# Shaping a minibinder for an AbiEii/AbiGii family nucleotidyl transferase

A surface that mixes hydrocarbon with charge poses a double problem: a binder must cover the greasy side chains without stranding the polar groups beside them. The largely helical site considered here, on a Eubacteriales nucleotidyl transferase of the AbiEii/AbiGii toxin family, is such a surface. All structures and binding effects described below were computed, not measured.

Target sequence: MNNLVLKKVAKSLNDFNCMWAIGGSTLLNHYGLVEEPKDIDILVNPKDTENVKLAMNEIGKPLEVVNNSDKFKSDDFFRYDVDGTEVEFMVGFRIKCEDSLYEVIFDEESIVSTVLKDEVKINLMSLEDWFVIYHVLGDPKNRTHLISKYFEKNGVSYKNILIRNLNLQMPEYIKNEILKLISY

Starting binder, 66 residues: MNLLEVLEEVKKEKKYSSDKEVAEAIVEKMGKEGYEEMVKEFGFKSSDEAAKALVAALKSLGLEIK

Residues numbered above 100 belong to the target, and the rest to the binder. The starting model met the target through helices 1, 3 and 4 and the loop joining the last two. Each variant was built on and compared with the reference, the best design up to that point.

## 1. Binder position 44

When phenylalanine 44 was changed to leucine, predicted binding went down sharply. The ring of this loop residue had rested against the target's Asn160 and Ile163, and the variant could not be placed reliably on the target. The smaller leucine probably could not replace that broad, flat surface.

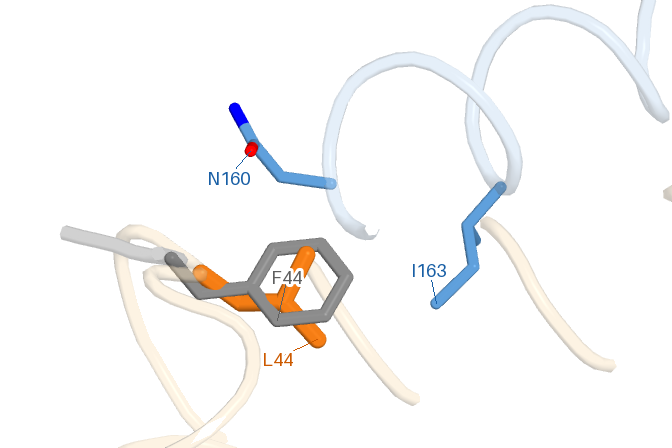
Phenylalanine 44 to leucine beside Asn160 and Ile163, with the old side chain gray, the new one orange and target residues blue. The close-ups each come from a single predicted structure, whose polar contacts are dashed; the text follows the consensus of the predictions, so the two can differ.

## 2. Binder position 4

Under the swap of leucine 4 to histidine, the predicted interaction was strongly disfavoured. In helix 1, Leu4 had packed against the target's Ile182 and Ser183. Histidine instead hydrogen-bonded to Ser183, and the binder's Glu41 gained a salt bridge to Lys159. These polar gains apparently did not make up for the lost packing or the ring's different shape.

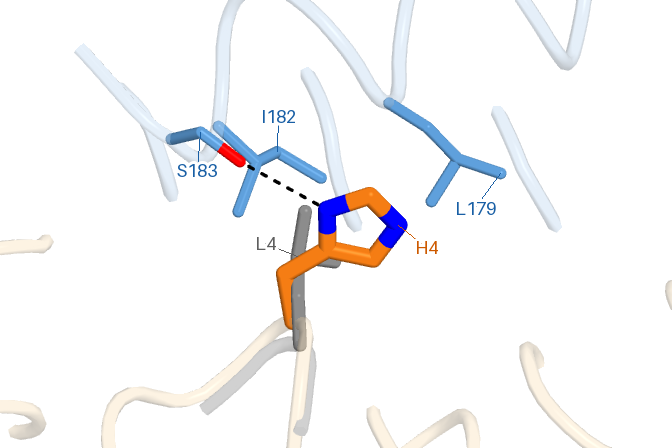
Leucine 4 to histidine, with the target's Leu179, Ile182 and Ser183.

## 3. Binder positions 44 and 54

With phenylalanine 44 changed to asparagine and leucine 54 to proline, predicted affinity fell steeply. Both original side chains had touched the target's Ile163, and no dependable bound arrangement emerged without them. Asparagine offers little hydrophobic surface, while proline, lacking a backbone NH, could disrupt helix 4. Either might have been responsible.

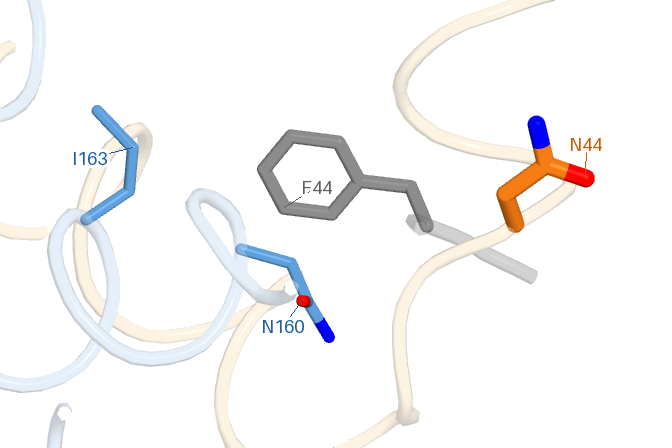
Phenylalanine 44 to asparagine near the target's Asn160 and Ile163, with the variant laid onto the earlier design's pose.

## 4. Binder positions 54 and 60

The variant changing leucine 54 to valine and serine 60 to lysine far underperformed the reference in the predictions, and its placement was uncertain. Leu54 had covered the target's Ile163, while Ser60 had hydrogen-bonded to Lys175 and the Leu166 backbone. Valine may have been too short, or the new lysine crowded and repelled by Lys175.

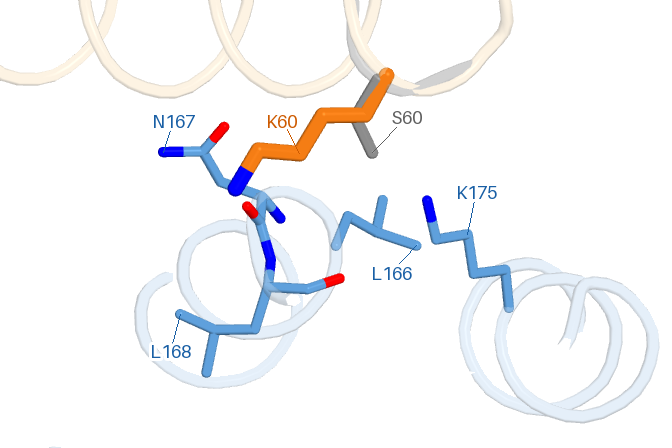
Serine 60 to lysine, overlaid on the earlier design's pose, with the target's Leu166, Asn167, Leu168 and Lys175.

## 5. Binder position 61

Changing leucine 61 to glutamine seemed to hurt predicted binding badly. This helix 4 leucine had lain against the target's Lys175 and Leu179, and the variant found no convincing pose. Glutamine is similar in size, so the likely problem was bringing a polar amide onto a hydrocarbon patch.

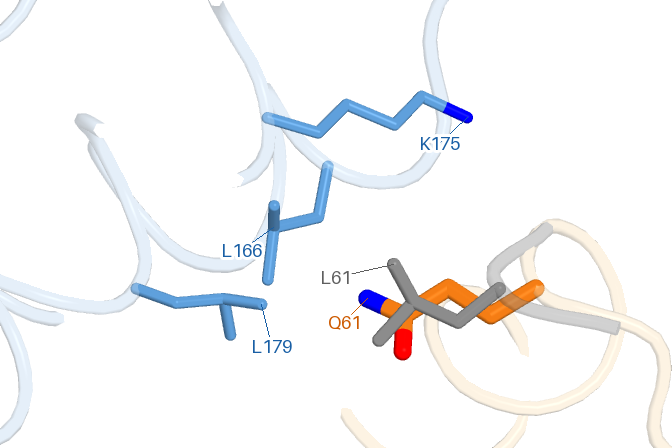
Leucine 61 to glutamine, with the target's Leu166, Lys175 and Leu179.

## 6. Binder position 7

When leucine 7 was changed to methionine, predicted binding went up, and this variant became the reference. Neither side chain at this helix 1 position touched the target consistently, so the contacts did not explain the gain. An effect on the binder's internal packing was one possibility.

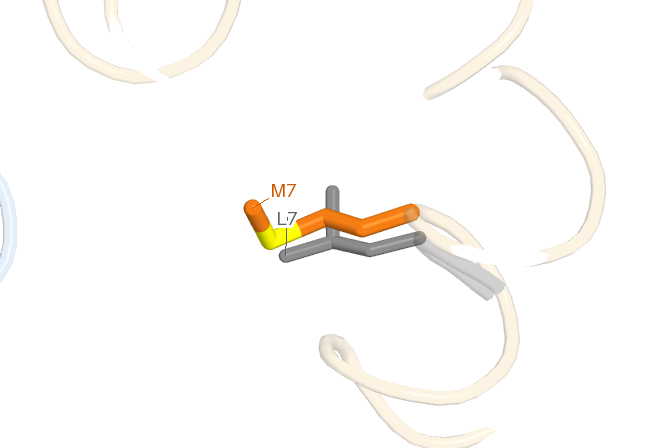
Leucine 7 to methionine, with no target residue near enough to be drawn.

## 7. Binder positions 49 and 53

Under the swaps of glutamate 49 to histidine and alanine 53 to glutamate, both in helix 4, the predicted interaction was favoured. Glu49 had placed a negative charge near the target's Glu109, whereas histidine packed against that residue and hydrogen-bonded to it. Ala53 had only grazed Ile163, but glutamate reached Arg164 and hydrogen-bonded to Asn167. Relieved repulsion and added reach could each have helped, and both swaps were carried forward.

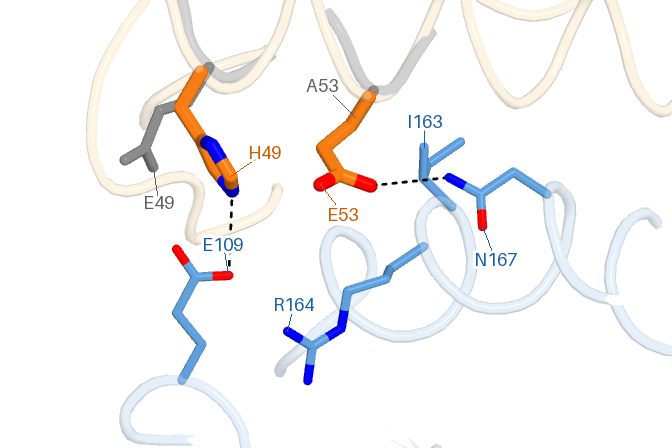
Glutamate 49 to histidine and alanine 53 to glutamate, with the target's Glu109, Ile163, Arg164 and Asn167.

## 8. Binder positions 60 and 64

With serine 60 changed to glycine and glutamate 64 to lysine, predicted affinity rose, and the pair joined the reference. Glycine kept the backbone hydrogen bond to the target's Lys175 but gave up serine's other contacts with Leu166, Asn167 and Lys175. The binder's Glu53 also lost its bond to Asn167, while Leu61 gained packing against Leu166.

Removing a side chain may have let helix 4 settle differently. However, loop position 64, without steady target contact before or after, could have contributed through charge.

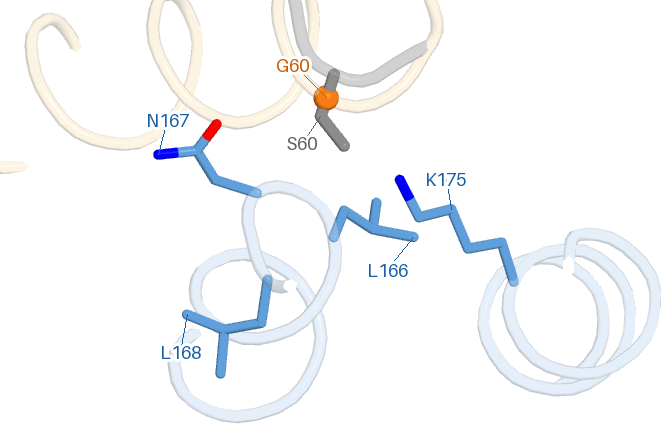
Serine 60 to glycine, with the target's Leu166, Asn167, Leu168 and Lys175.

## 9. Binder positions 3 and 44

The variant changing leucine 3 to histidine and phenylalanine 44 to methionine was predicted to fall far short of the reference. Position 3 merely brushed the target, at Ile163 before and Ile182 after. Methionine still touched Asn160 and Ile163, but the binder's Phe42 lost its packing on Ile182 and its backbone hydrogen bonds to Lys159 and Asn160. The ring at 44 may have braced its neighbours, although His3 could share the blame.

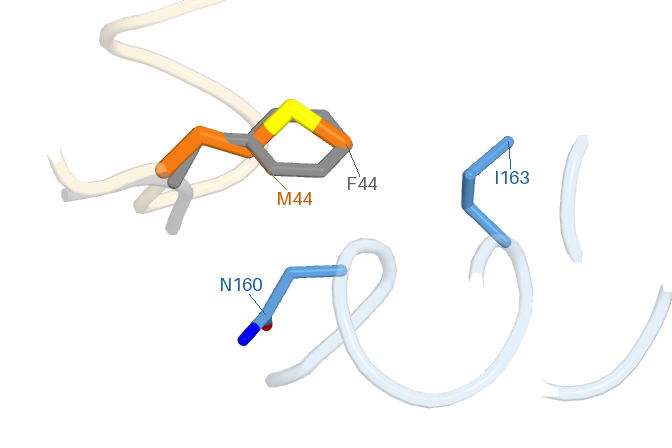
Phenylalanine 44 to methionine, with the target's Asn160 and Ile163.

## 10. Binder positions 3 and 42

Changing leucine 3 to methionine and phenylalanine 42 to valine seemed to hurt modelled binding. Met3 made fuller contact with the target's Ile163. In helix 3, however, Val42 lost the ring's contacts with Ile163 and Ile182 and the backbone bond to Lys159, though it still touched Lys159 and bonded to Asn160. The binder's Gly43 lost its hydrogen bond to Asn160. Valine was plausibly too short to span this patch.

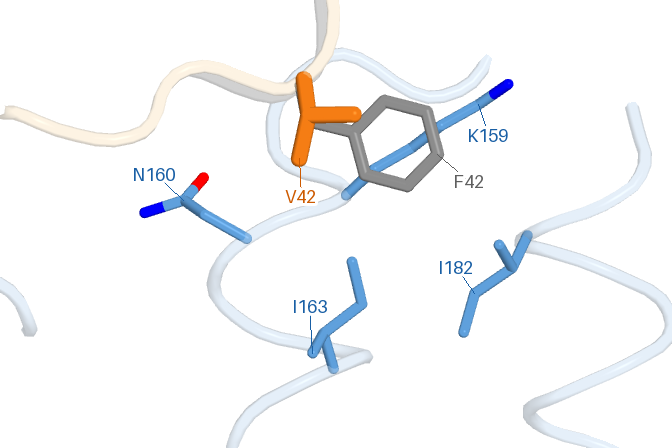
Phenylalanine 42 to valine, with the target's Lys159, Asn160, Ile163 and Ile182.

## 11. Binder positions 60 and 61

When glycine 60 was changed to alanine and leucine 61 to glutamate, predicted binding dropped a long way. Ala60 touched the target's Asn167 but lost the backbone bond to Lys175. Glu61 traded packing on Leu166 and Leu179 for a salt bridge to Lys175, close to the like-charged Glu172. The binder's Ala56 and Ala57 also lost contacts with Asn167 and Leu166, respectively. Together with variant 5, this suggested that position 61 suited a nonpolar residue.

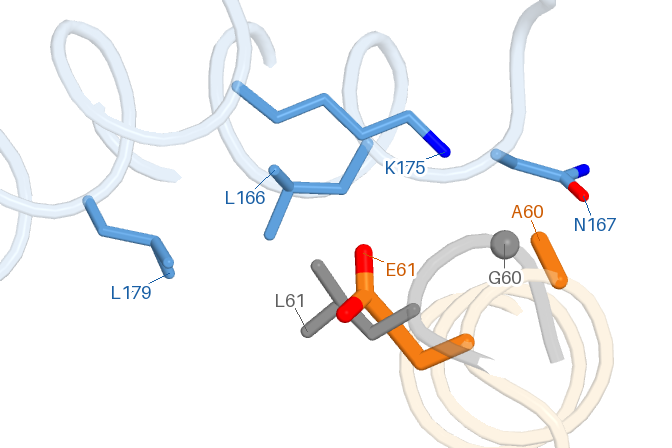
Glycine 60 to alanine and leucine 61 to glutamate, with the target's Leu166, Asn167, Lys175 and Leu179.

## 12. Binder position 44

Under the swap of phenylalanine 44 to leucine, now on the current reference, the predicted interaction was disfavoured. Leucine kept contact with the target's Asn160 but not Ile163. Three hydrogen bonds from the binder also disappeared: Phe42 to Lys159, Gly43 to Asn160, and His49 to Glu109. This single swap supported the idea that the ring helped position the surrounding segment.

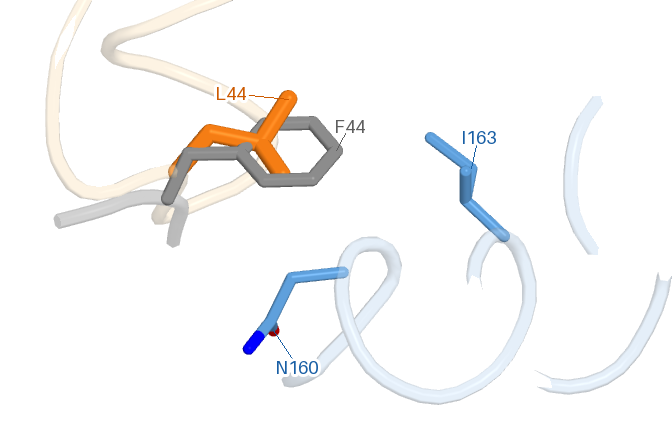
Phenylalanine 44 to leucine, with the target's Asn160 and Ile163.

## 13. Binder positions 44 and 45

With phenylalanine 44 changed to leucine and lysine 45 to glutamate, predicted affinity fell heavily. Leu44 again missed the target's Ile163, and the backbone bonds from the binder's Phe42 to Lys159 and Gly43 to Asn160 were lost. The loop's Lys45 had formed a salt bridge with Glu109, where Glu45 now faced a like charge. That reversal probably explained the larger loss than in variant 12.

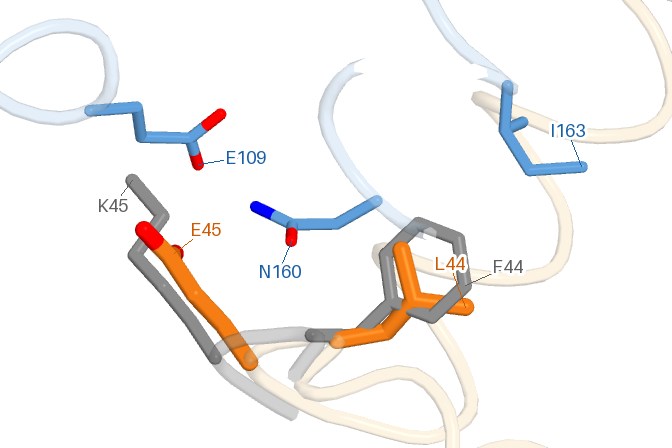
Phenylalanine 44 to leucine and lysine 45 to glutamate, with the target's Glu109, Asn160 and Ile163.

## 14. Binder positions 4 and 59

The variant changing leucine 4 to asparagine and lysine 59 to tyrosine was predicted to perform about like the reference, which was retained. Asn4 exchanged packing on the target's Ile182 and Ser183 for a hydrogen bond to the Leu179 backbone. Position 59, in helix 4, hardly touched Asn167 in either form. Polarity alone therefore seemed unlikely to explain the histidine result at position 4, though Tyr59 might have masked a cost.

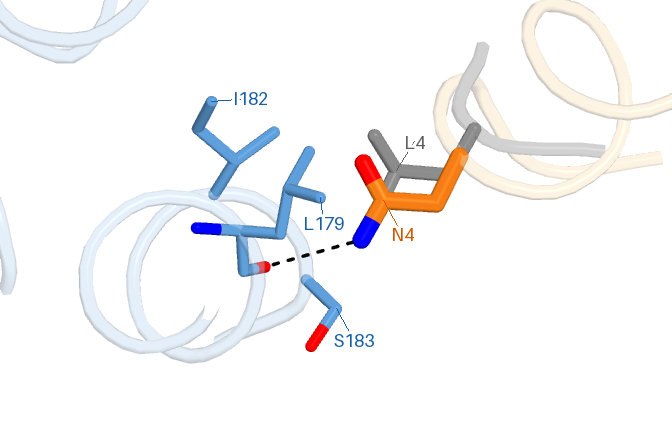
Leucine 4 to asparagine, with the target's Leu179, Ile182 and Ser183.

## 15. Binder positions 42 and 61

Changing phenylalanine 42 to tyrosine and leucine 61 to phenylalanine seemed to hurt predicted binding severely. Tyr42 preserved the packing and the backbone bond to the target's Asn160, losing only the bond to Lys159. Phe61 kept Leu166 and Leu179 and added Lys175. Such modest contact changes did not account for the loss, though a buried hydroxyl or excess bulk might have.

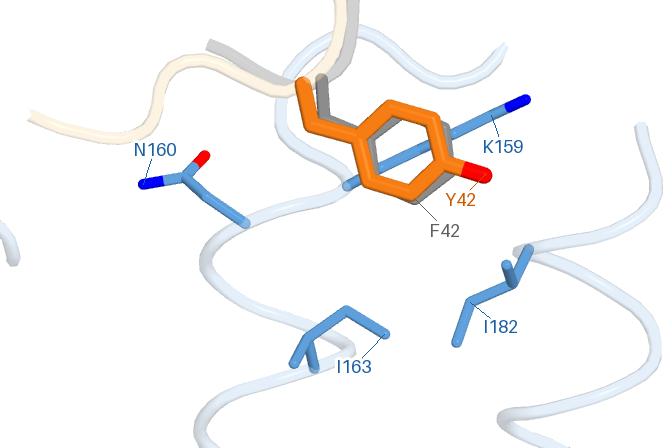
Phenylalanine 42 to tyrosine, with the target's Lys159, Asn160, Ile163 and Ile182.

## 16. Binder positions 4 and 53

When leucine 4 was changed to phenylalanine and glutamate 53 to glutamine, predicted binding went down. Phe4 kept the target's Ser183 but touched Leu179 in place of Ile182. Gln53 still packed against Arg164, without glutamate's like-charge proximity to Glu109. A ring may have fitted poorly at position 4, as in variant 2, or neutralising position 53 may have weakened attraction to Arg164.

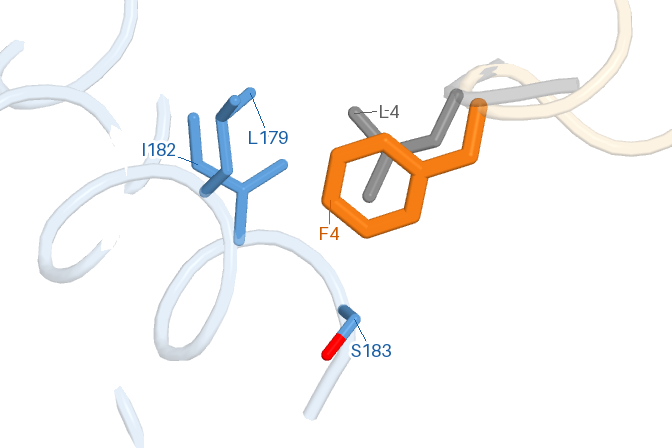
Leucine 4 to phenylalanine, with the target's Leu179, Ile182 and Ser183.

## The resulting design and what the target wants

The best design was variant 8, carrying Met7, His49, Glu53, Gly60 and Lys64. It was predicted to bind far better than the starting binder, with a confidently modelled interface.

Final binder: MNLLEVMEEVKKEKKYSSDKEVAEAIVEKMGKEGYEEMVKEFGFKSSDHAAKELVAALKGLGLKIK

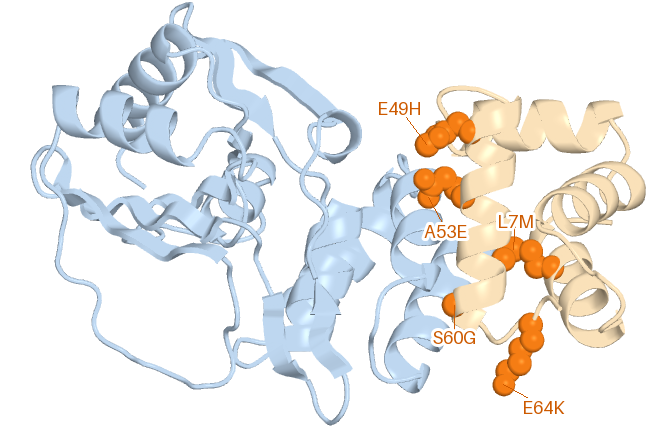
The final complex, with the target pale blue, the binder pale orange and side chains that differ from the start as orange spheres.

The predictions favoured a nonpolar centre, with the binder's Phe42, Phe44, Leu54 and Ala57 gathered around the target's Ile163, and Leu61 covering Leu166 and Leu179. Single swaps supported phenylalanine at 44 and leucine at 61 most directly. Backbone hydrogen bonds from binder positions 42 and 43 to Lys159 and Asn160 accompanied this packing.

At the edges, they favoured Lys45 and His49 facing the target's Glu109, Glu53 beside Arg164, and a small residue at 60 preserving the backbone bond to Lys175, although these preferences came from paired swaps. Met7 helped without steady target contact.

The predictions argued against replacing the ring at 44, polar residues at 61, acids at 45 or 49 and, more tentatively, rings at 4 or larger side chains at 42 and 61 together. A new hydrogen bond or salt bridge was no guarantee of better predicted binding when hydrophobic packing was lost.